Student: An arginine stands out beside a valine-rich stretch of strands on our target, a bacterial Activator of Hsp90 ATPase homologue 1/2-like C-terminal domain-containing protein.

The target sequence: MLKIVEQSVHLPAGPDALYRMYLNPHEHAAITGSPVVRIAPEVGAEFWAFDGRIHGRILALSAGRQIVQSWRSFEWRPEDLDGTLVLVFSPDAGGGRIESCLVNAPDHLYEKLAANWPMRYWDPWRAYLSR

The starting 79-residue minibinder: MSEEEKKEQAAHEALGKALLALLNSDRAKKFAYRVVEFAIEDEDKEGLKAFAKELKKLYKEHGNPSIKELLEKIEEAIK

A model of the two together, with the target as the first chain:
């Protein structure tokens, strides 16, 4: 049974800045601690992070508002469908809000995936912005 | 077809499958509608045409009423 990981987070920067930071390979790497990130603000661009543990492709963009990408980890089995990750960026008092939705998450990875977003993205990103 | 055009076409085909995955869940379908709504607000006619092309294929195969609803919205916006 496929799972959905849906989260909503406030961060102390405007939605345009959050959108650009995600799509900037150097800031993305600095935020997450990934040594190298490959990403670009172009439909069709590959996403590659965490020494290749995560791979995907940019599927749709709305500047400052939305990123849609495919997303899978090395832990997906060959028969598993690619995940689809949607990120929506909006204004939120004193900063911005990111709504995230990952569909097609393998059932056995659900708890790990749900825990990984705060650990790898939300909490480090907040710390990065507070520097 | 250039390499950039091949990558973009592959991305459009993958996006169609992604929209279907979103539409197949009551909790996630709102994101599929937002993809289309943002493209309309951005006046992204080329993206909307690509969305419509992929959604037509999927509607013929699956018949999901939400696909038809999105197609009608796209076609009205493209007029």

How do they meet?

Tutor: All structures and outcomes here are computed, not measured. That arginine, target Arg65, forms salt bridges with binder Glu41 and Asp42 and lies against Phe38, all on helix 2. Binder Leu22 and Phe31 cover the valines, Leu15 meets target Leu59, and binder Arg27 and Lys30 pair with target Glu6.

Student: What does L22K/R27Q do to the binder?

Tutor: Predicted binding is far weaker, so the starting design stays. On helix 1, Lys22 keeps leucine's contact with target Val103 but loses Val86. In the following loop, Gln27 meets target Ile4 and trades the Glu6 salt bridge for a hydrogen bond. Putting a charge among valines is plausibly costly, though either mutation could contribute.

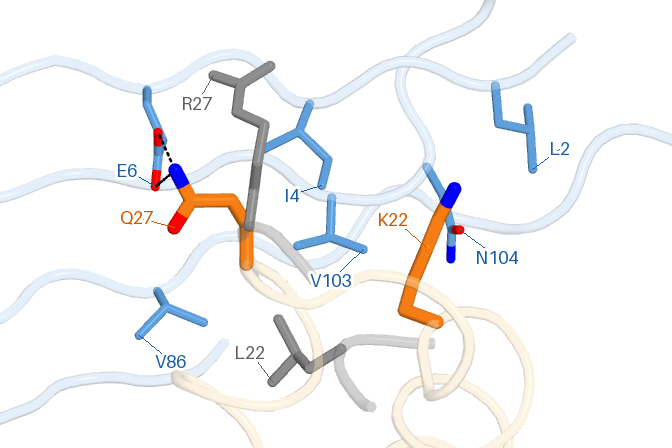
L22K/R27Q, with old side chains gray, new ones orange, and target residues including Ile4, Glu6, Val86 and Val103 blue. Only one of the repeated predictions is pictured each time, with dashes for its possible hydrogen bonds; the text goes by what most predictions agree on, which may be fewer bonds.

Student: And A11I/A14L, on helix 1?

Tutor: The modelled interface improves, making this mutant the current lead. Both alanines only grazed the target. Now Ile11 rests against target Gly44 and Arg57, and Leu14 against Leu59. Binder Leu22 also gains target Thr84, while Leu15 loses Ala60. The larger nonpolar side chains probably fill space the alanines left open.

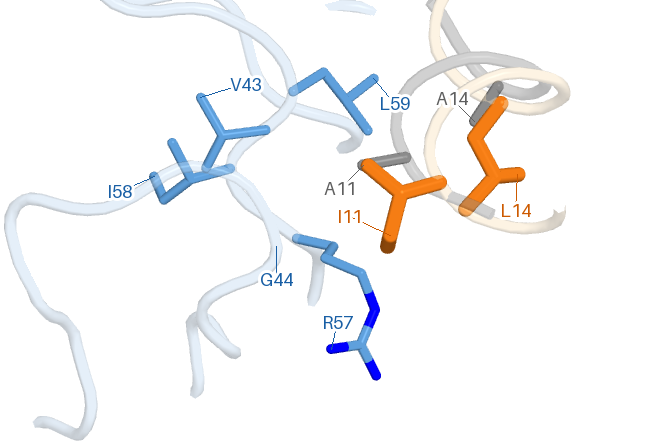
A11I/A14L beside target Gly44, Arg57 and Leu59.

Student: How about A21P/L22F?

Tutor: Predicted binding hardly changes, and neither mutation is kept. Pro21 engages target Val103 and Asn104, which alanine only brushed, and Phe22 adds target Cys101 to leucine's contacts. The ring seems to fit, though proline's tendency to disturb helices might offset any benefit.

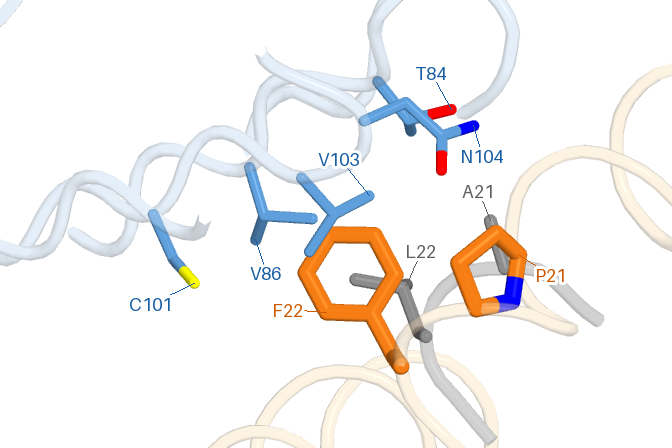
A21P/L22F with target Thr84, Val86, Cys101, Val103 and Asn104.

Student: What happens with L22Y/D42N?

Tutor: This mutant is far less likely to bind, by the model, and is dropped. It replaces the leucine on target Thr84, Val86 and Val103, and the aspartate bonded to Ser62 and Arg65. The model cannot place it reliably, so no new contacts explain the result. A buried hydroxyl or the lost charge might be responsible.

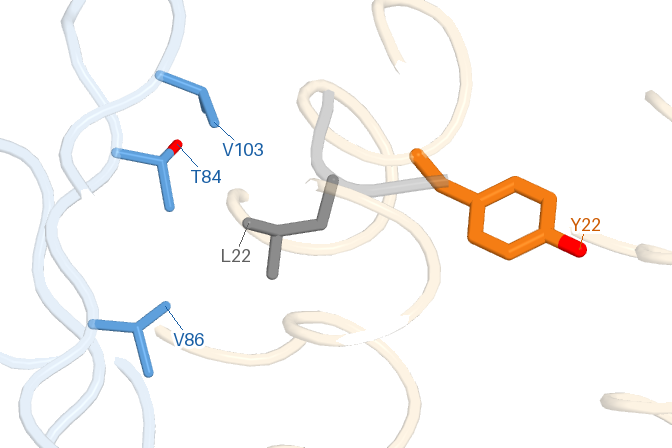
L22Y laid onto the earlier design's pose, near target Thr84, Val86 and Val103.

Student: And S25N/R34K?

Tutor: The pair is expected to help, and joins the current lead. In the loop, Ser25 skimmed target Ile4, whereas Asn25 hydrogen-bonds to the backbone of Leu2. On helix 2, Lys34 stays against target Val88 but lacks arginine's salt bridge to Glu99. Binder Leu22 also loses target Val103. The new bond may outweigh those losses, but neither mutation is isolated.

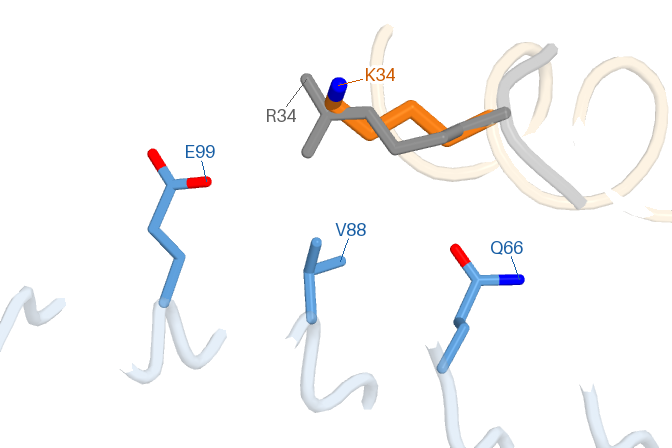
R34K near target Gln66, Val88 and Glu99.

Student: What comes of L14A/L22I?

Tutor: The modelled interface deteriorates, so both leucines stay. Ala14 scarcely reaches target Leu59, and Ile22 exchanges Val86 for Val103. Binder Asn25 loses its backbone bond, and Ile11 its contact with target Arg57. Isoleucine branches closer to the backbone than leucine, which may suit this patch poorly.

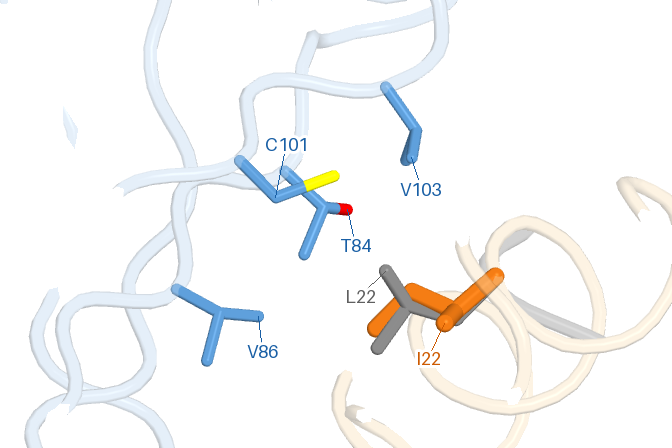
L22I among target Thr84, Val86, Cys101 and Val103.

Student: How does I11E/L22K fare?

Tutor: It is predicted to diminish binding greatly, and the current lead stands. Glu11 gives up isoleucine's packing against target Gly44 and Arg57, forming no salt bridge with that arginine. Lys22 leaves target Thr84 and Val86 for Val103. Both mutations replace nonpolar packing with a charge, a likely source of the loss.

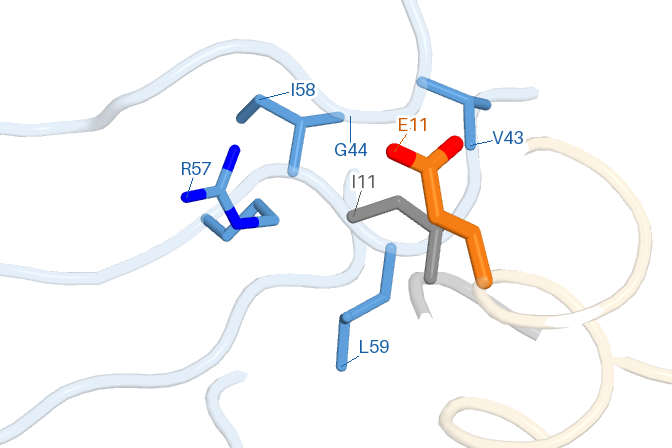
I11E beside target Val43, Gly44 and Arg57.

Student: What about L15M/F51Y?

Tutor: Predicted binding is stronger, and this becomes the current lead. On helix 1, Met15 keeps leucine's contact with target Leu59 and adds Ala60 and Val68. On helix 3, Tyr51 just brushes target Ala60, where phenylalanine had no lasting contact. Methionine's flexible reach looks the likelier explanation, although the two arrive together.

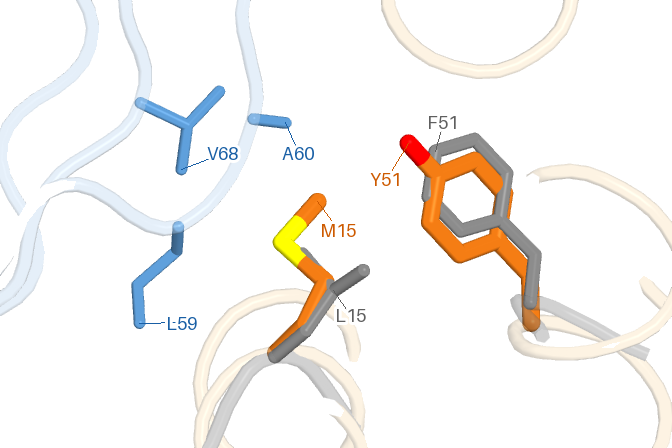
L15M/F51Y with target Leu59, Ala60 and Val68.

Student: And R27T/Y51H?

Tutor: The modelled interface is about as good as before, so neither is adopted. Thr27 stays on target Ile4 without arginine's salt bridge to Glu6, and His51 loses the faint touch on Ala60. That bridge appears dispensable here.

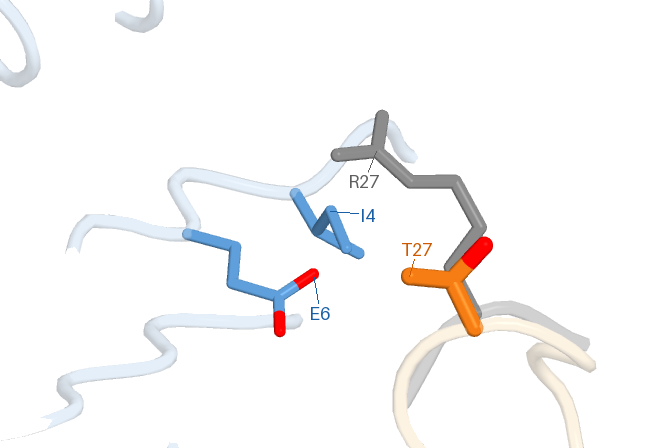
R27T near target Ile4 and Glu6.

Student: What does N25L/D42Q do?

Tutor: It leaves predicted binding much the same, and the current lead remains. There, Asn25 lies against target Leu2 and Val103, its backbone partner now Lys3; Leu25 rests on target Ile4 instead. Gln42 gives up aspartate's bonds to target Ser62 and Arg65, but leans on Ser62 and hydrogen-bonds to the Ala63 backbone. The new contacts may compensate for the old.

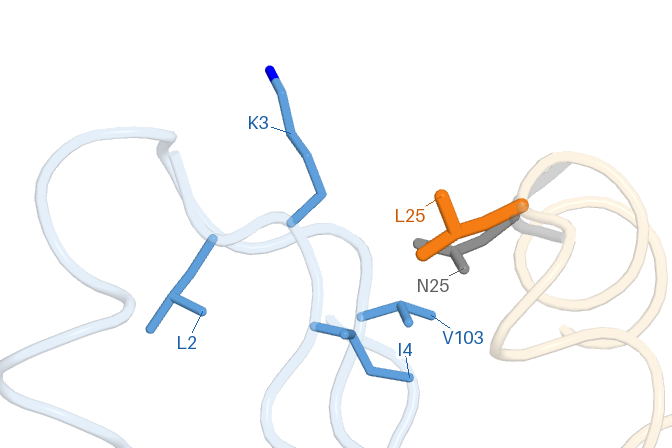
N25L with target Leu2, Lys3, Ile4 and Val103.

Student: How about A21V/L22I?

Tutor: That is expected to hurt, and is set aside. Val21 meets target Val103 and Asn104 more fully than alanine, but Ile22 keeps only Thr84. Both Ile22 mutants lose target Val86, suggesting that shape matters here as well as hydrophobicity.

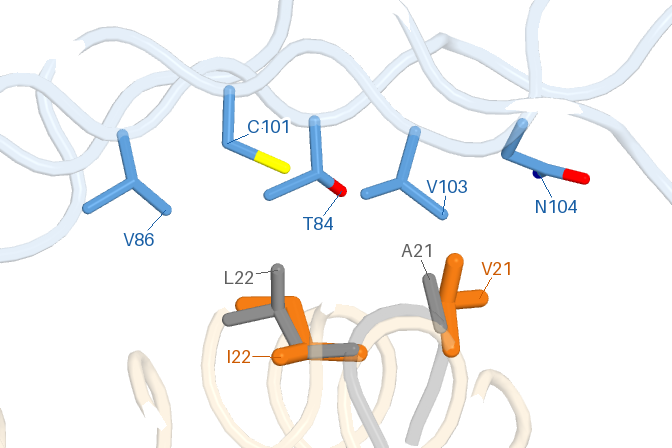
A21V/L22I beside target Thr84, Val86, Val103 and Asn104.

Student: And L14M/E41D?

Tutor: By the model, it is about equally likely to bind, so nothing carries forward. Met14 retains target Leu59 and adds Arg57, while the shorter Asp41 still pairs with Arg65. Each preserves the original chemistry, which may explain the tolerance.

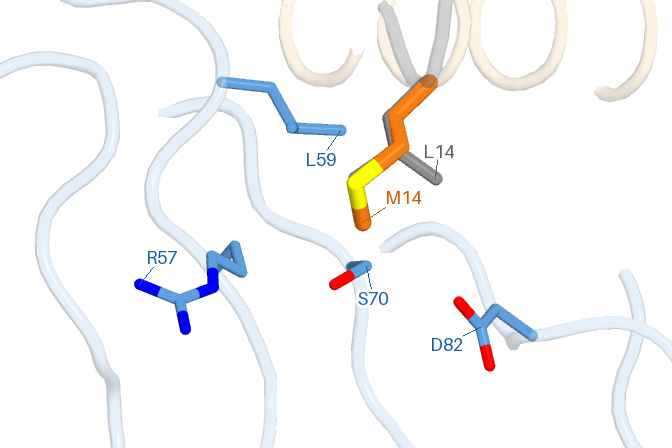
L14M near target Arg57 and Leu59.

Student: What happens with L22A/E41R?

Tutor: Predicted binding is weaker, and the mutant is discarded. Ala22 loses target Thr84 and Val86 and only grazes Val103. Arg41 replaces a salt bridge with a positive charge next to target Arg65. Both an unfilled space and repulsion could contribute.

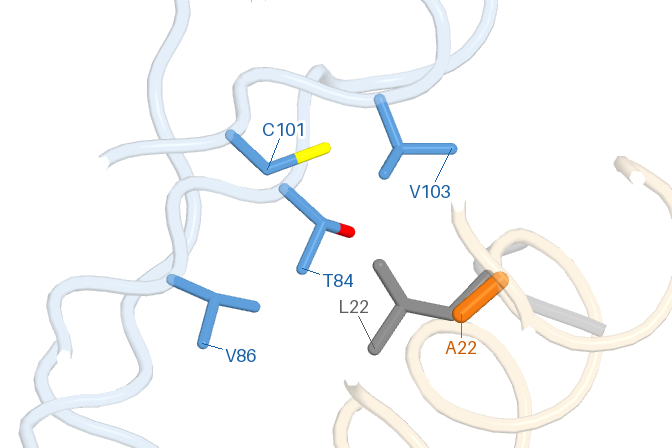
L22A among target Thr84, Val86, Cys101 and Val103.

Student: What of L14A/N25S?

Tutor: Little changes in predicted binding, and the current lead is retained. Ala14 still reaches target Leu59 this time, while Ser25 loses asparagine's contacts and merely skims Ile4. Each reverses half of an earlier favorable pair, which cautions against crediting those gains to Leu14 or Asn25 alone.

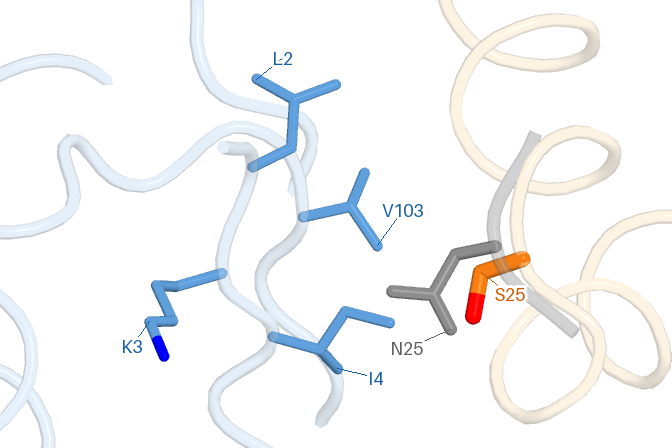
N25S with target Leu2, Lys3, Ile4 and Val103.

Student: And R27N/K30E?

Tutor: The modelled interface holds roughly level, and neither mutation is kept. Asn27 stays on target Ile4, but the salt bridges to Glu6 vanish, and Glu30 on helix 2 brings a like charge near it. Binder Phe31 gains contact with Glu6, yet the contacts don't really explain why this costs so little.

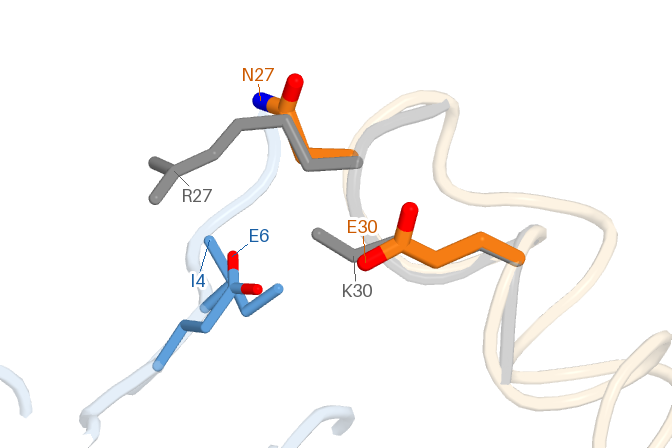
R27N/K30E beside target Ile4 and Glu6.

Student: How does L14I/K30A fare?

Tutor: It is expected to make little difference, so the current lead stays. Ile14 covers target Leu59 as leucine does, and Ala30 loses the Glu6 salt bridge, again suggesting that this pairing contributes little.

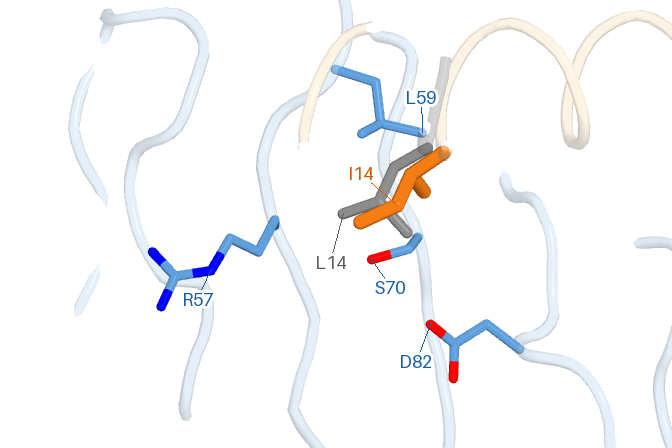
L14I near target Arg57 and Leu59.

Student: Which design comes out best overall?

Tutor: The one carrying A11I/A14L/L15M/S25N/R34K/F51Y. Its interface is confidently modelled, and its predicted binding is far stronger than the starting design's.

Its sequence: MSEEEKKEQAIHELMGKALLALLNNDRAKKFAYKVVEFAIEDEDKEGLKAYAKELKKLYKEHGNPSIKELLEKIEEAIK

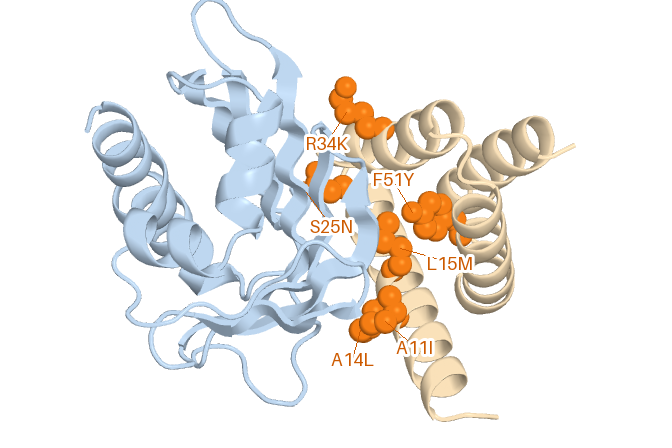
The whole final complex, with the target pale blue, the binder pale orange, and side chains that differ from the start as orange spheres.

Student: So what does this target want from a binder?

Tutor: The predictions favor nonpolar coverage of its strands: binder Ile11 on target Gly44 and Arg57, Met15 across Leu59, Ala60 and Val68, and Leu22 on Thr84 and Val86. Binder Ala18, Phe31 and Phe38 extend that surface, though no mutant tests them. Position 14 accepts several nonpolar side chains.

At binder position 22, they favor keeping leucine, with phenylalanine tolerated, and avoiding lysine, tyrosine, isoleucine and alanine. They also favor avoiding glutamate at 11 and keeping an acid rather than arginine at 41, opposite target Arg65, whereas salt bridges to target Glu6 look optional. Since the mutations all come in pairs, each of these preferences remains an inference.